# Mutating a minibinder against an endoribonuclease

Target endoribonuclease: MSLMSNRNNISSGSEWEAKIGYSRAVRMGQLVSVSGTTASGPDGPVGGNDLGEQTREALRRIEAALTEAGASATDVIRTRMYLTDMSRWEEAGIAHGEVFGEIRPATTILEVSALIAPALLIEIEADAVIGD

Starting binder: GLSEEERRRRYREFRREAKEALRYLRRELERMEADENPSREAKRALRMVKGYVGIIRGYAASAEQSGDYAYYRKEVEKYARKAREAVERYRAAR

Predicted complex (target, then binder):
Amino acid sequence: MSLMSNRNNISSGSEWEAKIGYSRAVRMGQLVSVSGTTASGPDGPVGGNDLGEQTREALRRIEAALTEAGASATDVIRTRMYLTDMSRWEEAGIAHGEVFGEIRPATTILEVSALIAPALLIEIEADAVIGD
Amino acid sequence: GLSEEERRRRYREFRREAKEALRYLRRELERMEADENPSREAKRALRMVKGYVGIIRGYAASAEQSGDYAYYRKEVEKYARKAREAVERYRAAR
Repeated sequence: MSLMSNRNNISSGSEWEAKIGYSRAVRMGQLVSVSGTTASGPDGPVGGNDLGEQTREALRRIEAALTEAGASATDVIRTRMYLTDMSRWEEAGIAHGEVFGEIRPATTILEVSALIAPALLIEIEADAVIGD
Repeated sequence: GLSEEERRRRYREFRREAKEALRYLRRELERMEADENPSREAKRALRMVKGYVGIIRGYAASAEQSGDYAYYRKEVEKYARKAREAVERYRAAR
């Protein structure tokens, strides 16, 4: 059976999904990839200038997407955290550890020149493999 | 702005509401976990309930640090609703 027959594109309801061709998450068989996720909100990022809280919010949104895909944080094998200020990496790392301290996925932390809005301090993507 | 007394009162109200939602979901989880030989679809719904419960607990924990209870209350209501929907999916799929 081909992997294409087990594909599920998970939506967040955003109009942009159809316009630029992306999904909140994609499950194909046992694999789940969650798109880059931020703490964005209508009145600015959840957590304001608190990088730890922006990280917690992004991770909660990732956990929600994983949950909708039939996965959980325990299935996560890879995270990538994109920061706008590497000097603050420990704030993000501590918040990441609150979710993943026992799971310990393969993790990357990078500094980027910008995220889609200047008040966003972090964007996170995750990959999971669901067990039988 | 709000006095310290009023902020503490609003925080206690939020905590109570989150606990009430979690109490209901915990009882449903106990019933579902006691079920022998659930279908694959029921197992998926159970995992969804567990995931949403974890998210609700995370918002409750963050509220002590932020002081912005309106957002966290709204998110708790959202994920409590999603968890109840997953309970209904479990029941339909068992």

Nothing here was measured: all structures and effects on binding were predicted by computation.

## Design 1: Tyr52 to His, Tyr59 to Asp, Tyr71 to Asn

With Tyr52 to His, Tyr59 to Asp and Tyr71 to Asn, the binder was predicted to bind far less avidly than the starting sequence, which served as the first template. Tyr52 had rested on target Thr67, Tyr59 on target Arg60 and Tyr71 on target Val46, the latter two also hydrogen-bonding to target Glu57. The variant could not be placed reliably. Smaller side chains probably sacrificed packing, and Asp59 may have repelled the glutamate.

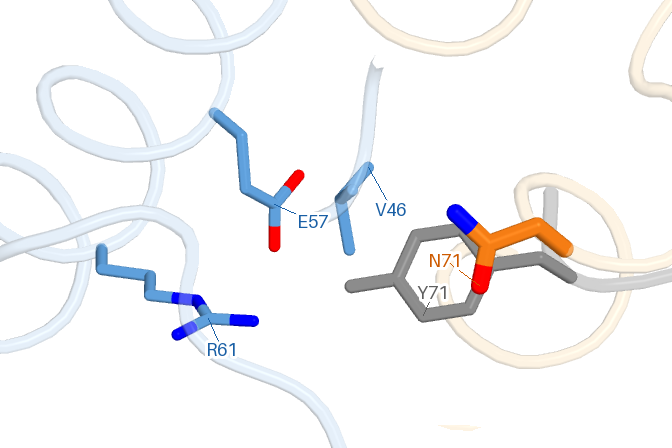
Tyr71 to Asn overlaid on the template's pose near target Val46, Glu57 and Arg61, with the old side chain gray, the new one orange and target residues blue. Each close-up shows one of several predicted models, with close polar atoms joined by dashes; some don't hold up in repeat predictions, and the text doesn't count them.

## Design 2: Tyr59 to Ile, Ser62 to Leu, Ala83 to Leu

After Tyr59 to Ile, Ser62 to Leu and Ala83 to Leu, the computed affinity was much lower. Tyr59 had hydrogen-bonded to target Glu57, and Ser62 to target Glu53 and Arg60, while Ala83 had no regular partner. No dependable complex emerged, perhaps because hydrocarbon side chains cannot supply those hydrogen bonds.

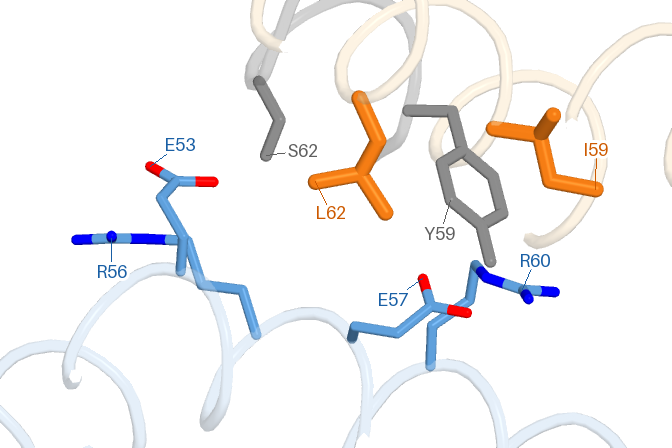
Ser62 to Leu and Tyr59 to Ile, with target Glu53, Arg56, Glu57 and Arg60.

## Design 3: Tyr79 to Phe

For the Tyr79 to Phe variant, expected binding was about on par with the template's. Either ring lay against target Ala64, whose methyl group has no use for a hydroxyl, so the ring seemed sufficient. The template stayed unchanged.

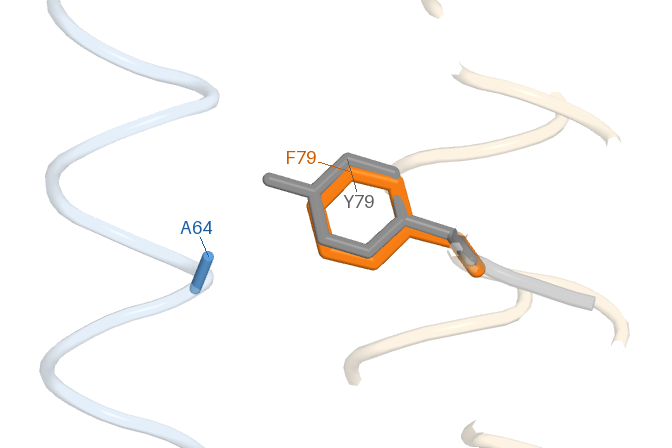
Tyr79 to Phe beside target Ala64.

## Design 4: Glu17 to Ala, Tyr72 to Phe, Tyr79 to Phe

Given Glu17 to Ala, Tyr72 to Phe and Tyr79 to Phe, the binder was predicted to bind better, and this design became the template. Tyr72, on the third helix, had hydrogen-bonded to target Glu53, whereas Phe72 only grazed target Val46 and Arg60. Binder Ser62 also lost its hydrogen bond to that arginine. Position 79 stayed on target Ala64, and position 17, on the first helix, had no lasting contact in either form. These contacts did not explain the gain. Tyr79 to Phe had been neutral alone, and the other mutations were not separated.

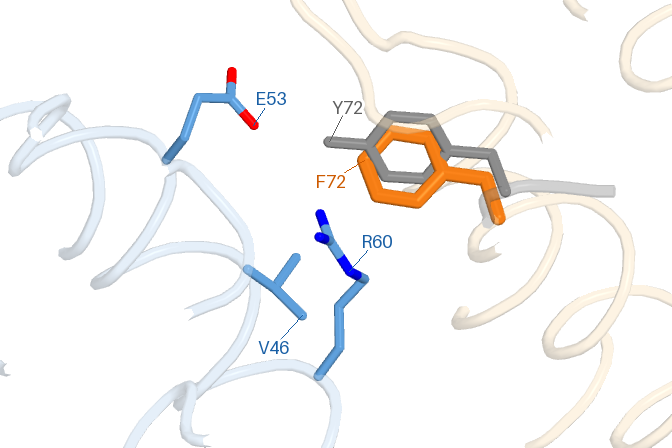
Tyr72 to Phe, with target Val46, Glu53 and Arg60.

## Design 5: Tyr71 to Arg

With Tyr71 to Arg, the modelled binder held the target far less avidly. In the template, Tyr71 lay against target Val46 and Glu57 and hydrogen-bonded to target Glu57 and Arg61. Arg71 kept only the valine contact and brought its positive charge close to target Arg61. Binder Ser62 regained its bond to target Arg60, and binder Glu75 no longer sat close to the like-charged target Glu57, but these changes did not compensate. A tyrosine hydroxyl can both donate and accept hydrogen bonds, which probably suited this mixed-charge patch better.

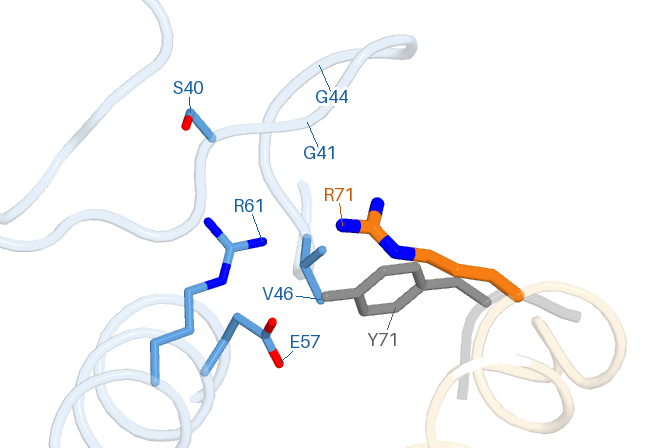
Tyr71 to Arg among target residues including Val46, Glu57 and Arg61.

## Design 6: Arg44 to Leu, Tyr59 to Phe, Ser66 to Asn

After Arg44 to Leu, Tyr59 to Phe and Ser66 to Asn, predicted affinity fell steeply, and the binder's placement became uncertain. Arg44 had lacked a steady partner, and Ser66 had only brushed target Glu53. Losing the Tyr59 hydroxyl, and so its bond to target Glu57, was a plausible cause, although that mutation was not isolated.

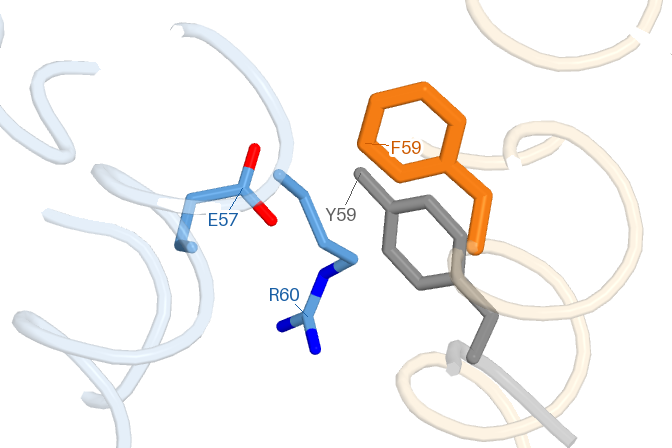
Tyr59 to Phe, with target Glu57 and Arg60.

## Design 7: Tyr59 to Leu

For the Tyr59 to Leu variant, binding was expected to be far weaker than the template's. From the second helix, Tyr59 had leaned on target Glu57 and Arg60 while hydrogen-bonding to the glutamate. Replacing it alone left no trustworthy pose. Leucine is hydrophobic but has neither a flat ring nor a hydroxyl, suggesting that nonpolar bulk was not enough here.

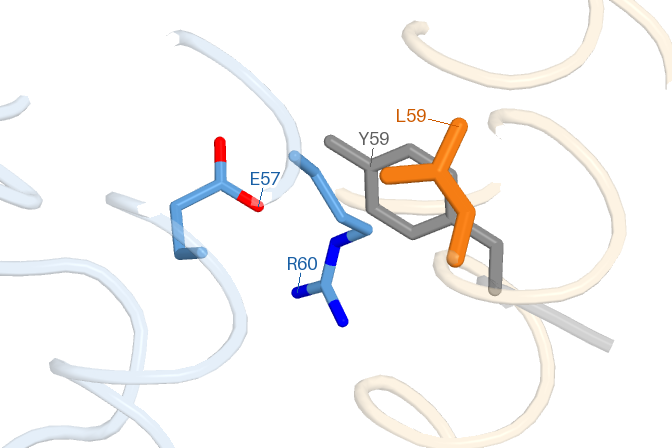
Tyr59 to Leu overlaid on the template's pose, near target Glu57 and Arg60.

## Design 8: Ile55 to Pro, Gly58 to Ile, Tyr71 to Trp

Given Ile55 to Pro, Gly58 to Ile and Tyr71 to Trp, the binder was predicted to bind much worse, with no well-defined complex. Ile55 had covered target Glu63 and Ala64, Gly58 had skimmed target Arg60, and Tyr71 had bridged target Glu57 and Arg61. Proline may have distorted the second helix, isoleucine may have crowded the interface, and tryptophan lacks the bridging hydroxyl. Their effects could not be separated.

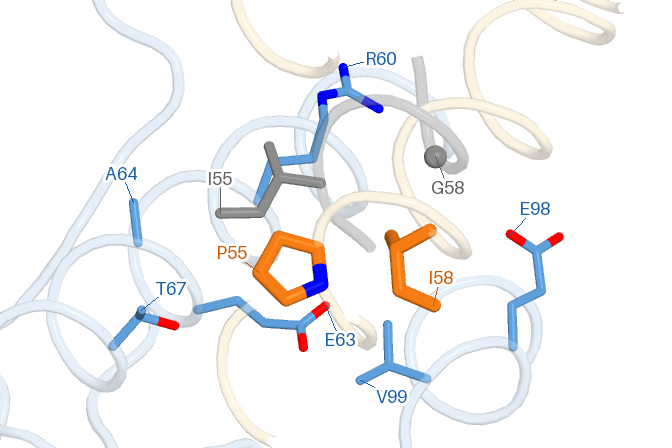
Ile55 to Pro and Gly58 to Ile, with target residues including Arg60, Glu63, Ala64 and Thr67.

## Design 9: Arg47 to Lys

With Arg47 to Lys, the binder was expected to bind more avidly, and the mutation joined the template. Arg47, on the second helix, had only just reached target Gly70. Lys47 hydrogen-bonded to that residue's backbone, nestled against target Gly70 and Ala71, and formed a salt bridge with target Asp75. Since the charge was unchanged, geometry was the likely reason: lysine's compact amino group may fit beside this loop better than arginine's broad guanidinium.

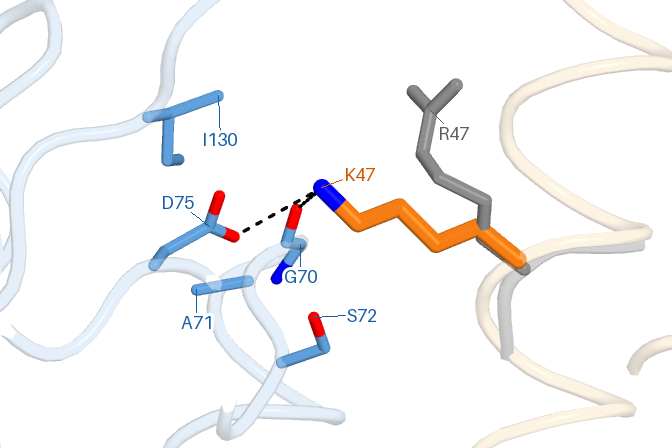
Arg47 to Lys, with target Gly70, Ala71, Ser72, Asp75 and Ile130.

## Design 10: Tyr52 to Met, Tyr59 to Phe, Gln65 to Leu

After Tyr52 to Met, Tyr59 to Phe and Gln65 to Leu, the modelled affinity was far lower. Tyr52 had lain on target Thr67 and Tyr59 had bonded to target Glu57, while Gln65 had no consistent contact. The variant found no convincing position, possibly because it lacked the ring at 52, the hydroxyl at 59, or both.

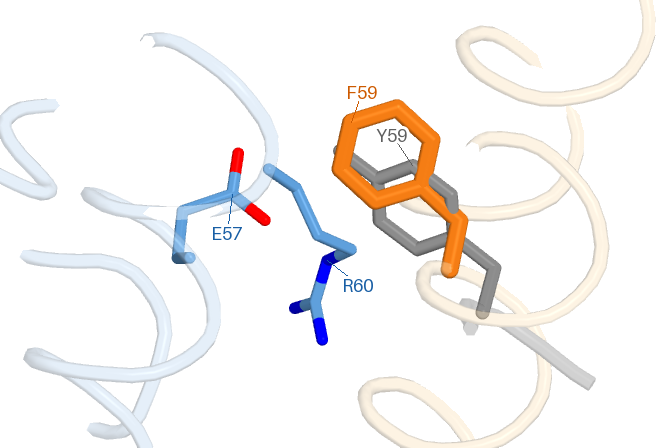
Tyr59 to Phe superimposed on the template's pose, beside target Glu57 and Arg60.

## Design 11: Gly51 to Phe, Tyr71 to Lys, Phe79 to Tyr

For the variant with Gly51 to Phe, Tyr71 to Lys and Phe79 to Tyr, predicted binding was much weaker than the template's, and the pose was unresolved. Gly51 had lightly touched target Thr67, so a ring there may have lacked room. Lys71 replaced the tyrosine bonded to target Glu57 and Arg61, and may have met repulsion from the arginine. Restoring Tyr79 opposite target Ala64 seemed the least likely cause, given design 3.

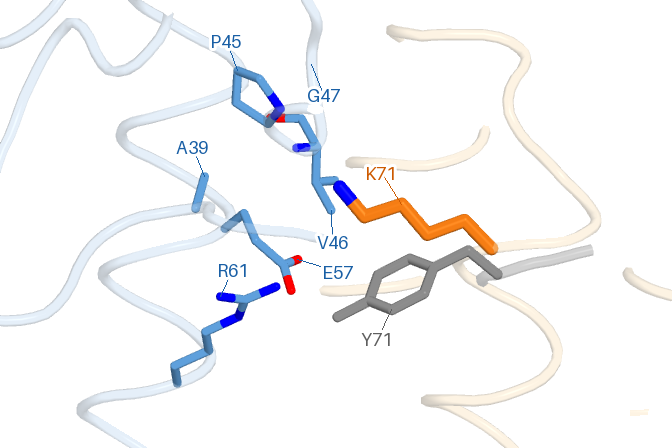
Tyr71 to Lys overlaid on the template's pose, with target residues including Val46, Glu57 and Arg61.

## Design 12: Arg44 to Lys, Lys47 to Arg, Tyr59 to Phe

Given Arg44 to Lys, Lys47 to Arg and Tyr59 to Phe, the binder was expected to bind far worse, and it could not be positioned with confidence. Arg44 had no stable contact, but Lys47 had paired with target Asp75 and Tyr59 with target Glu57. All three swaps were chemically conservative, yet one reversed an earlier gain and another removed a hydrogen-bonding group, which probably accounted for the drop.

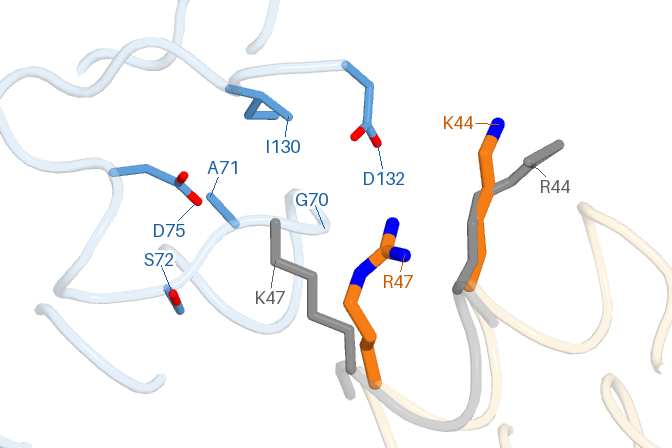
Lys47 to Arg and Arg44 to Lys, with target residues including Gly70, Asp75 and Asp132.

## Design 13: Lys47 to Leu

With Lys47 to Leu, the binder was predicted to bind much less avidly, and no reliable arrangement remained. Leucine can reproduce neither lysine's hydrogen bond to the backbone of target Gly70 nor its salt bridge with target Asp75. Arginine had supported a pose with little direct contact, so positive charge itself may have mattered here.

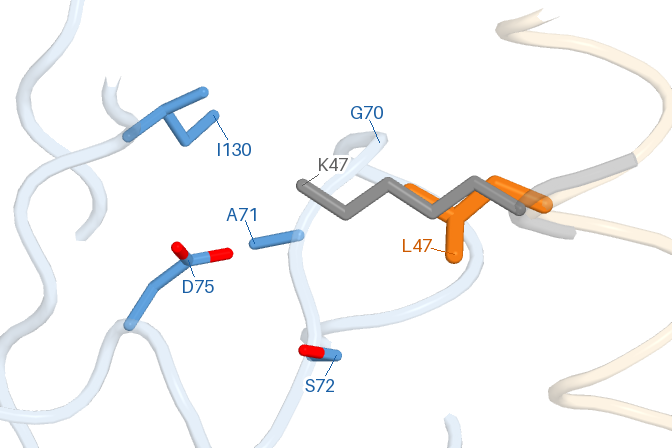
Lys47 to Leu, with target Gly70, Ala71, Ser72, Asp75 and Ile130.

## Design 14: Tyr52 to Arg

After Tyr52 to Arg, the computed affinity was far lower. Tyr52 had simply rested against target Thr67, yet the variant had no credible pose, even with the acidic target Glu68 nearby. That modest contact did not fully explain so large a loss. The ring may have provided a firm surface that a flexible, charged chain could not.

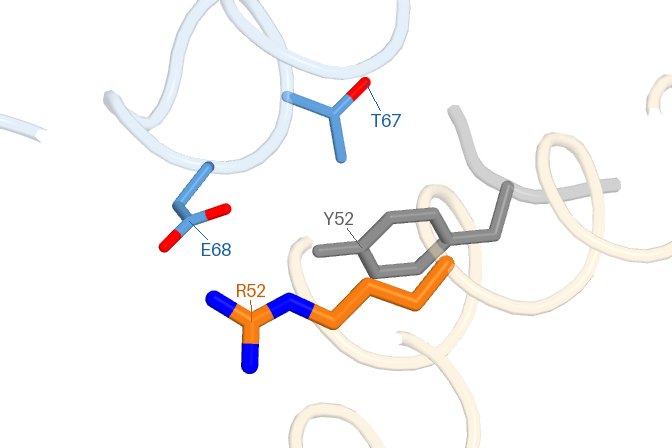
Tyr52 to Arg beside target Thr67 and Glu68.

## Design 15: Tyr52 to Lys, Tyr59 to Trp, Tyr71 to Leu

For the variant with Tyr52 to Lys, Tyr59 to Trp and Tyr71 to Leu, expected binding was far weaker than the template's. Between them, the tyrosines had covered target Thr67, Arg60 and Val46 and hydrogen-bonded to target Glu57 and Arg61. No clear binding mode survived. Each position had already been sensitive to a single mutation, so any of them could have contributed.

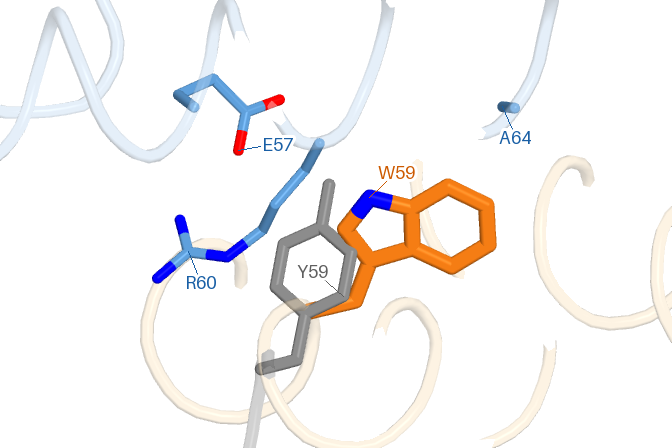
Tyr59 to Trp, with target Glu57, Arg60 and Ala64.

## Design 16: Ile55 to Tyr, Tyr59 to Arg, Ser62 to Ala

Given Ile55 to Tyr, Tyr59 to Arg and Ser62 to Ala, the binder was predicted to bind worse, in a shifted pose. Ile55 had sat on target Glu63 and Ala64, whereas Tyr55 lay on target Arg60, Arg61 and Ala64. Arg59 replaced the hydrogen bond to target Glu57 with a salt bridge, but approached both of those target arginines. Position 62 went from brushing target Glu53 and Arg60 to resting on target Val46.

Binder Lys47, Tyr52 and Gln65 gained packing against target Ser72, Glu68 and Val46, respectively. However, Lys47 lost its bond to the backbone of target Gly70, and binder Tyr71 lost its packing on target Val46 and its bond to target Glu57. These losses and the repulsion probably outweighed the new contacts.

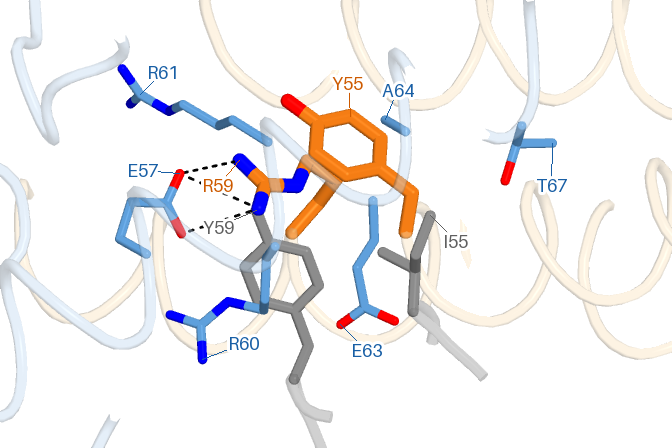
Ile55 to Tyr and Tyr59 to Arg, with target Glu57, Arg60, Arg61, Glu63, Ala64 and Thr67.

## Design 17: Phe14 to Leu, Gly58 to Asn, Glu85 to Lys

With Phe14 to Leu, Gly58 to Asn and Glu85 to Lys, the binder was expected to bind more avidly, and all three mutations were kept. Where Gly58 had hardly met target Arg60, Asn58 lay against it and formed a hydrogen bond, for which an amide oxygen is well suited. Binder Phe72 also settled onto that arginine. Positions 14 and 85 had no persistent target contact before or after. Asn58 thus offered the most direct explanation, but it was never tried alone.

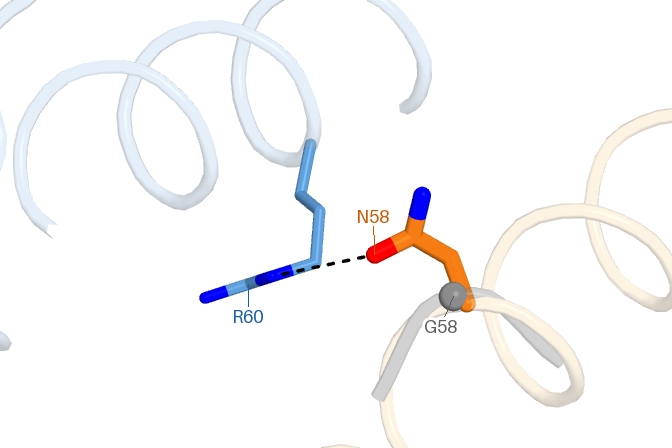
Gly58 to Asn beside target Arg60.

## The final design

Design 17 was the best overall, with a confidently modelled interface and far stronger predicted binding than the start. It carried Phe14 to Leu, Glu17 to Ala, Arg47 to Lys, Gly58 to Asn, Tyr72 to Phe, Tyr79 to Phe and Glu85 to Lys.

Final binder: GLSEEERRRRYRELRRAAKEALRYLRRELERMEADENPSREAKRALKMVKGYVGIIRNYAASAEQSGDYAYFRKEVEKFARKARKAVERYRAAR

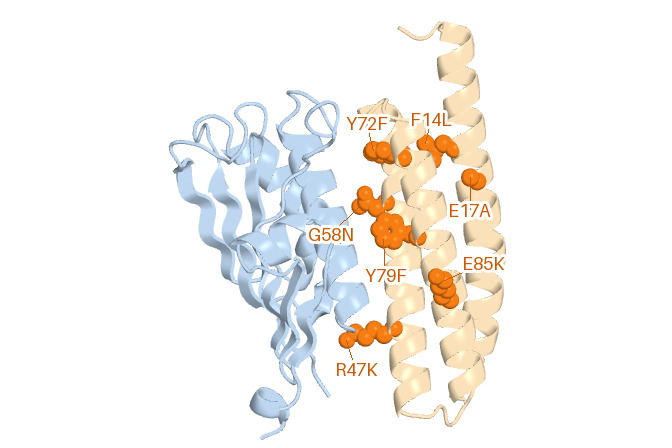
The final complex, with the target pale blue, the binder pale orange and side chains that differ from the start as orange spheres.

## What this target wants from a binder

The predictions favored tyrosines at binder positions 52, 59 and 71. In the final complex, Tyr59 and Tyr71 combined packing with hydrogen bonds on the patch formed by target Glu57, Arg60 and Arg61, while Tyr52 lay on target Thr67 and bonded to target Glu68. At position 47 they favored lysine, reaching the backbone of target Gly70 and the charge of target Asp75.

Other preferences were less firmly established. The best model had an aliphatic Ile55 over target Glu63 and Ala64, a small polar Asn58 and an aromatic Phe72 at target Arg60, and Lys82 paired with target Glu68. Either Phe or Tyr served at position 79, against target Ala64.

The predictions argued against leucine at 47 or 59 and arginine at 52 or 71, each very costly alone. Every design that replaced one of the three tyrosines fared worse, so the favored course was to preserve them and refine the polar contacts around them.